The target is a CoA-binding domain-containing protein.

Target sequence: MECEFPTINSKSEEILEIFKNTKTIAIAGLSPDPTKASNIVAAYLQNAGFKIVPIYPKEDTILGEKVYRSLSEIPFAIDMVDIFRKPDAIALIVDEAIKRGDIKTVWFQLGLANNEAAKKAKEEGLNVVQNKCTKIEHNSLFN

Starting minibinder sequence: NLLKGVEFMNLEEQKKVLKEAGKQTAKEIEELKEKGASKEELLEIVEDFKREMEKAFGQDSELRERTMFFVEHSLRLIER

All structures and binding effects here were predicted by computer, and none was measured in the lab.

The first candidate changed Glu65 to Phe in the binder's third helix, where the glutamate rested against the target's Phe5. Predicted affinity was far lower, so the starting design remained the current lead. No reliable bound arrangement emerged, leaving it unclear why an aromatic ring fared so badly beside another.

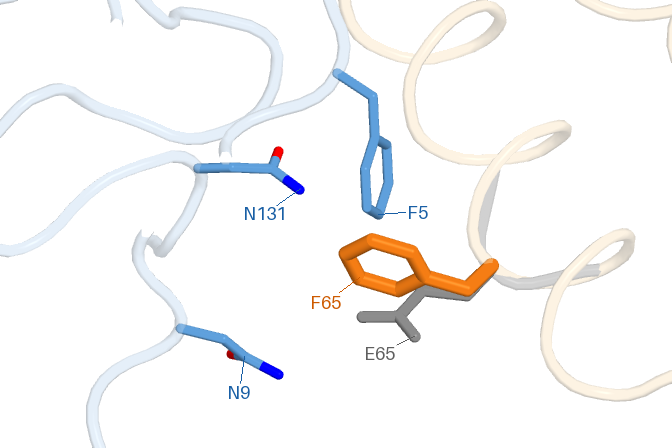
Binder Glu65 to Phe, overlaid on the earlier pose near target Phe5, with the old side chain gray, the new one orange and target residues blue. The close-ups each come from a single predicted structure, whose polar contacts are dashed; the text counts only contacts that most of the models share.

Next came Phe69 to Asn, a turn further along the same helix. The phenylalanine lay against target Cys3, Glu4, Phe5, Pro6, Gly111, Ala113 and Asn131. This candidate was expected to be a much weaker binder and was dropped. It could not be placed on the target with confidence, plausibly because a small polar amide cannot fill the space of a phenyl ring.

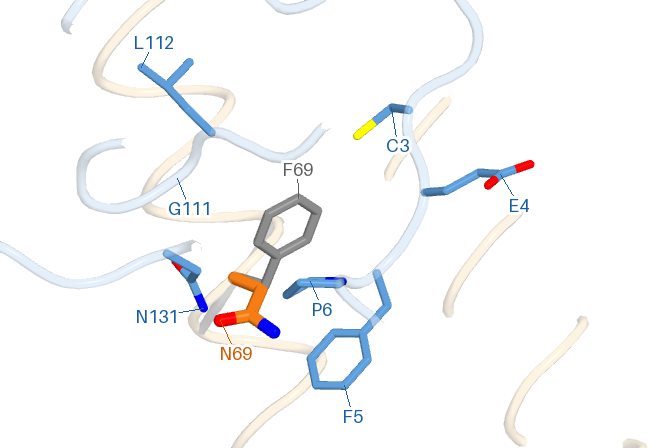
Binder Phe69 to Asn, overlaid on the earlier pose among target Phe5, Pro6, Gly111 and Asn131.

Arg76 to Trp altered a third-helix residue that hydrogen-bonded to the backbone of target Leu110 and leaned on Leu112. Predicted affinity was far higher, and this became the current lead. The binder shifted, with the tryptophan lying against target Arg85, Lys86 and Leu112. Arginine and lysine have long hydrocarbon stems beneath their charges, which probably offered the broad indole ring a good surface.

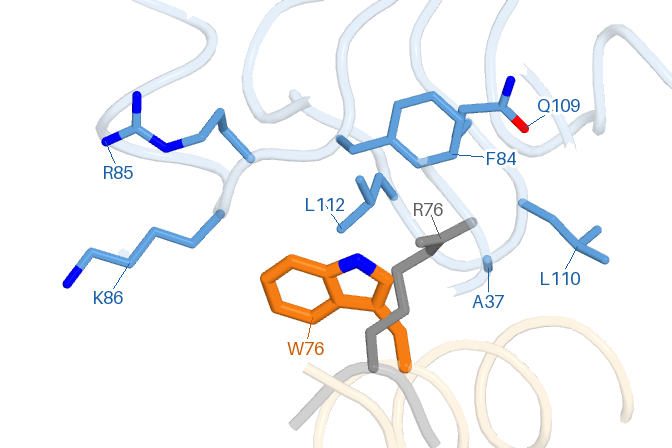
Binder Arg76 to Trp, with target Arg85, Lys86, Leu110 and Leu112.

Trp76 to Leu then put an aliphatic side chain in place of the ring touching target Arg85, Lys86 and Leu112. The prediction was for a much weaker binder, so tryptophan stayed. There was no trustworthy pose to inspect, but the result suggested that hydrophobicity alone was not enough here.

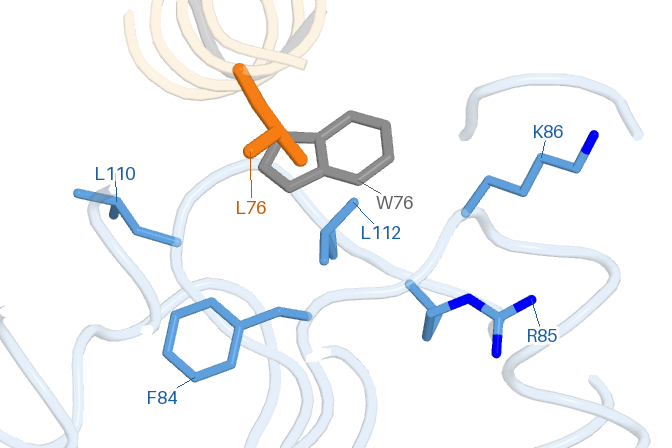
Binder Trp76 to Leu, overlaid on the earlier pose near target Arg85, Lys86 and Leu112.

Also in the third helix, Glu72 to Asn replaced a residue that sat against target Leu110. Predicted affinity rose, and the change joined Trp76 in the current lead. Asparagine touched the same leucine, so the contacts did not explain the gain. A shorter, neutral side chain may be easier to shield from water beside a hydrophobic residue than a carboxylate is.

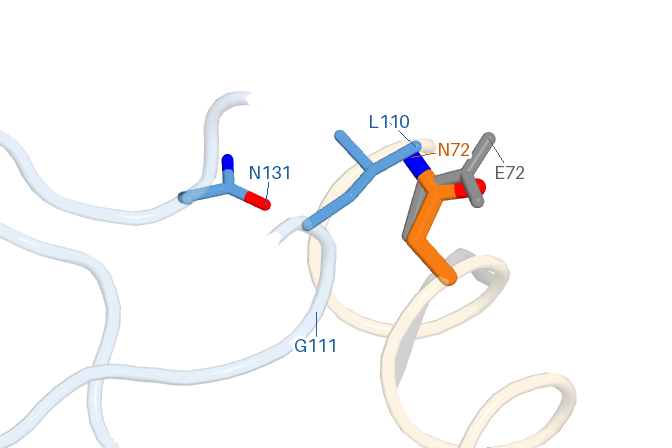
Binder Glu72 to Asn, with target Leu110, Gly111 and Asn131.

Phe69 to His exchanged the binder ring nestled between the target's Cys3–Pro6 stretch and its Gly111, Ala113 and Asn131. Predicted affinity fell far below that of the current lead, and phenylalanine was kept. Histidine still touched target Glu4, Phe5, Pro6, Gly111 and Asn131, and added hydrogen bonds to the Glu4 backbone and to Asn131. Those bonds apparently did not repay the cost of burying a smaller, more polar ring.

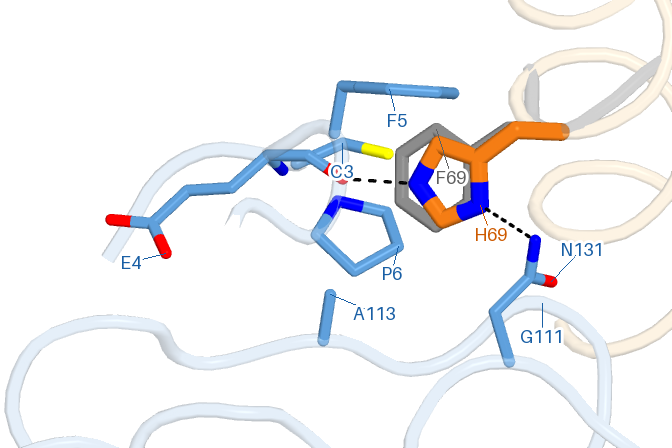
Binder Phe69 to His, with target Glu4, Phe5, Pro6 and Asn131.

Arg66 to Ile changed another third-helix neighbor of target Phe5. Expected binding was about the same, and the current lead kept its arginine. Isoleucine also reached Phe5, which suggested that either side chain could supply the contact and that the charge mattered little.

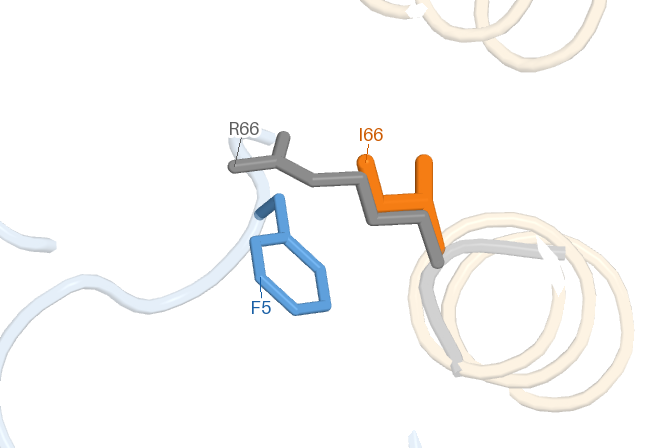
Binder Arg66 to Ile, beside target Phe5.

At the binder's C-terminal tip, Arg80 to Asp reversed the charge of a residue that only grazed target Lys36. The candidate was predicted to be a stronger binder and became the current lead. Aspartate itself just brushed target Lys86. Elsewhere, binder His73 traded its hydrogen bond and packing with target Gly111 for contact with Pro87, and binder Lys23 lost its packing against target Glu2. Binder Lys33 and Lys39 also came near the like charges of target Lys86 and Lys36, respectively. These mixed effects gave no clear explanation, though an acidic tail may suit such a lysine-rich neighborhood.

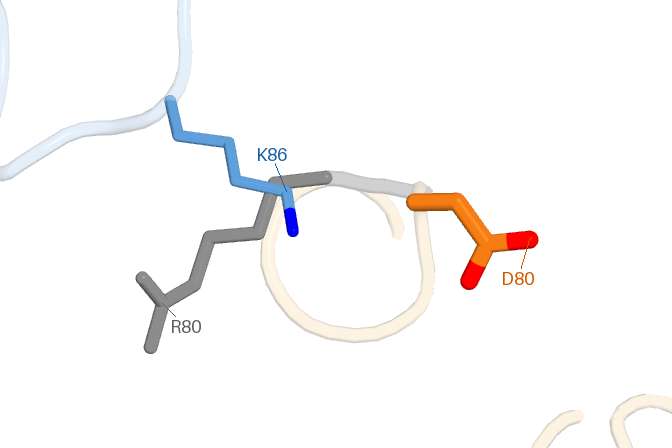
Binder Arg80 to Asp near target Lys86, with the old binder overlaid on the new pose.

The next change was Trp76 to Val. By now the binder's tryptophan touched target Phe84, Arg85, Lys86, Pro87, Gly111 and Leu112, and hydrogen-bonded to the Leu110 backbone. Predicted affinity dropped sharply, and the change was discarded. Valine only skimmed target Leu110, Gly111 and Leu112, while binder Leu77 moved from target Pro87 to Lys86. Valine was probably too short to span the two loops, and its side chain cannot donate a hydrogen bond.

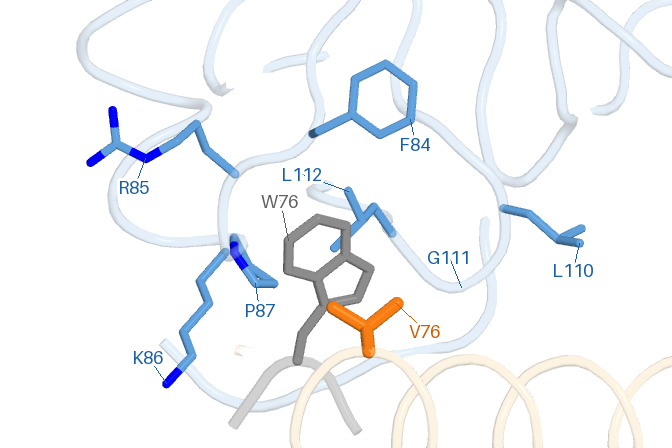
Binder Trp76 to Val, with target Phe84 through Pro87 and Leu110 through Leu112.

Phe69 to Arg placed a long, charged side chain where the binder's ring met target Glu4 through Pro6, Gly111 through Ala113, and Asn131. A far weaker binder was predicted, leaving the current lead in place. The complex was too uncertain to interpret, but burying a charge in a site suited to a nonpolar ring was the likely problem.

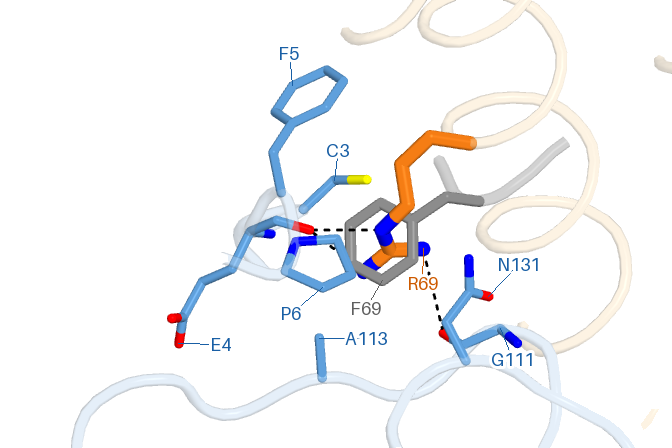
Binder Phe69 to Arg, with target Glu4, Phe5, Pro6, Ala113 and Asn131.

Glu65 to Leu returned to the binder glutamate beside target Phe5. Predicted affinity was lower, so glutamate stayed. Leucine maintained the Phe5 contact, and binder Lys23 gained one with target Cys3, neither of which accounted for the decline. Taken with the phenylalanine result, this hinted that position 65 preferred a polar or acidic residue despite its aromatic neighbor.

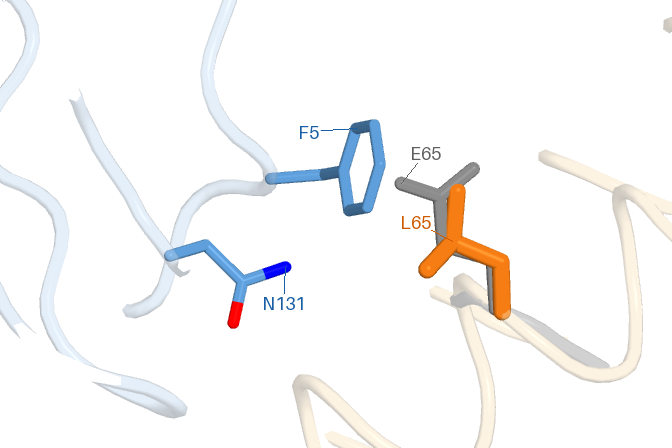
Binder Glu65 to Leu, with target Phe5 and Asn131.

In the binder's first helix, Lys23 to Glu reversed a charge that formed a salt bridge with target Glu2. Predicted affinity was essentially unchanged, and the change was not carried forward. The glutamate made only glancing contact with target Cys3. The bridge evidently contributed little, as is common for ion pairs exposed to water.

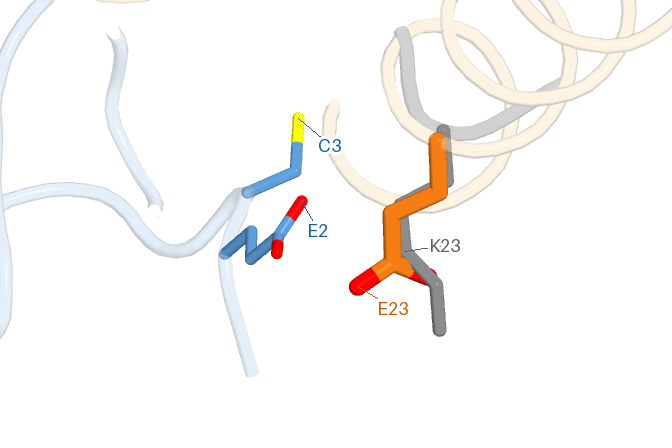
Binder Lys23 to Glu, with target Glu2 and Cys3.

Asn72 to Glu restored the starting residue at the binder position resting on target Leu110. This was expected to bind more weakly than the current lead, which retained asparagine. Glutamate still touched Leu110, but binder Trp76 lost contact with target Pro87. The preference for asparagine therefore held with Asp80 present, perhaps partly through an effect on how the tryptophan sat.

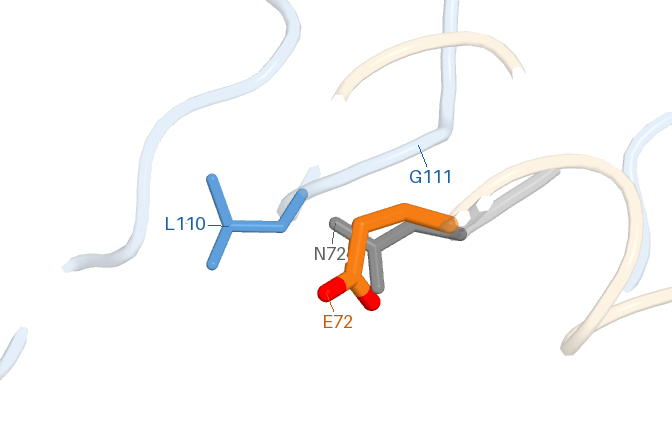
Binder Asn72 to Glu, with target Leu110 and Gly111.

Lys39 to Arg, in the binder's second helix, swapped one positive residue for another close to target Lys36. Computed affinity hardly moved, and lysine was retained. Arginine made no consistent contact with the target, so any repulsion relieved at this spot was probably minor.

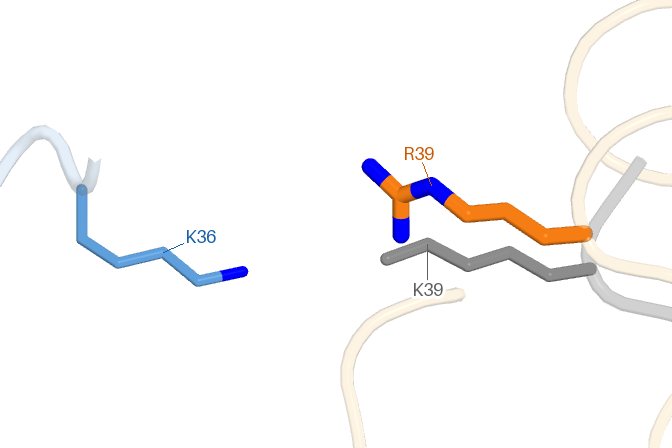
Binder Lys39 to Arg, with target Lys36.

His73 to Tyr enlarged a third-helix ring that touched target Cys3 and Pro87. Predicted affinity came out lower, and histidine was kept. Tyrosine held on to Cys3 but met Gly111 and Leu112 in place of Pro87, and binder Trp76 lost Pro87 too. Gains elsewhere included a backbone hydrogen bond from binder Glu79 to target Lys36. The bulkier ring may have nudged the helix away from the proline, outweighing those gains.

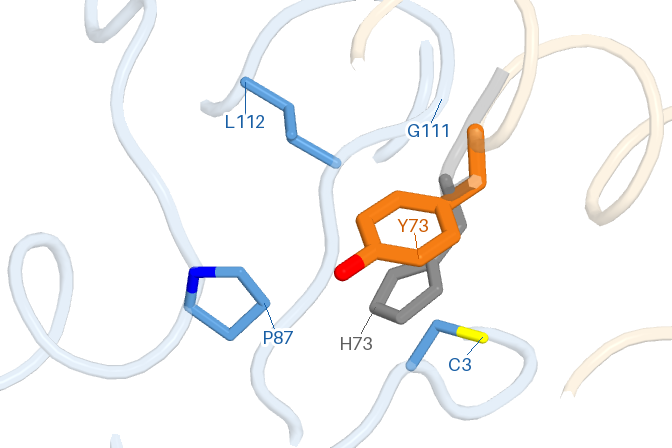
Binder His73 to Tyr, with target Cys3, Pro87, Gly111 and Leu112.

Trp76 to Ala put a methyl group in place of the binder side chain spanning target Phe84–Pro87 and Leu110–Leu112. The candidate was expected to be a weaker binder and was set aside. Alanine touched only Leu112, and losing the indole's packing was the likely cause. The penalty was milder than with valine or leucine, possibly because alanine favors helices and left room to resettle. Binder Glu30, for instance, gained a salt bridge with target Lys86.

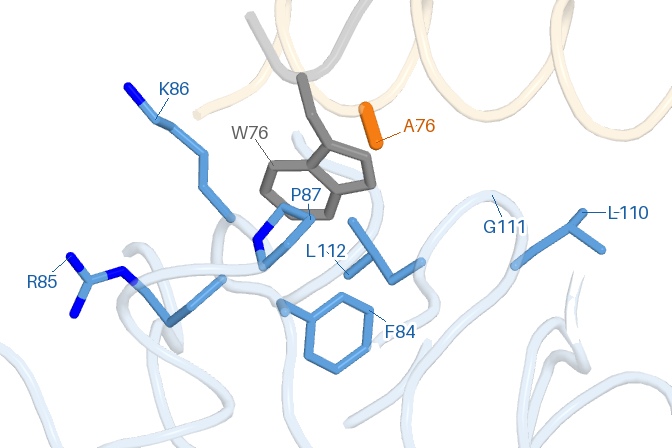
Binder Trp76 to Ala, with target Phe84 through Pro87 and Leu110 through Leu112.

The best design overall combined Arg76 to Trp, Glu72 to Asn and Arg80 to Asp. Its interface was modelled with confidence, and its predicted affinity was far higher than that of the start.

Final sequence: NLLKGVEFMNLEEQKKVLKEAGKQTAKEIEELKEKGASKEELLEIVEDFKREMEKAFGQDSELRERTMFFVNHSLWLIED

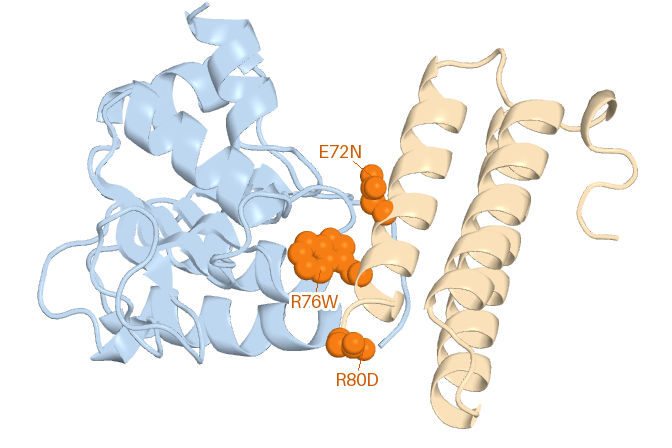
The final complex, with the target pale blue, the binder pale orange and side chains that differ from the start as orange spheres.

Against this target, the predictions favored a helix presenting two aromatic anchors to the target's loops. Binder position 69 did best with nonpolar phenylalanine against target Glu4–Pro6, Gly111–Ala113 and Asn131. Position 76 did best with tryptophan, which reached target Phe84–Pro87 while hydrogen-bonding to the Leu110 backbone. Around these anchors, the preferred binder residues were neutral asparagine at 72, compact histidine at 73, glutamate at 65 and aspartate at 80, while positions 23, 39 and 66 tolerated the changes tried. The predictions argued against polar or charged replacements at 69, smaller aliphatic residues at 76, hydrophobic residues at 65, glutamate at 72 and tyrosine at 73.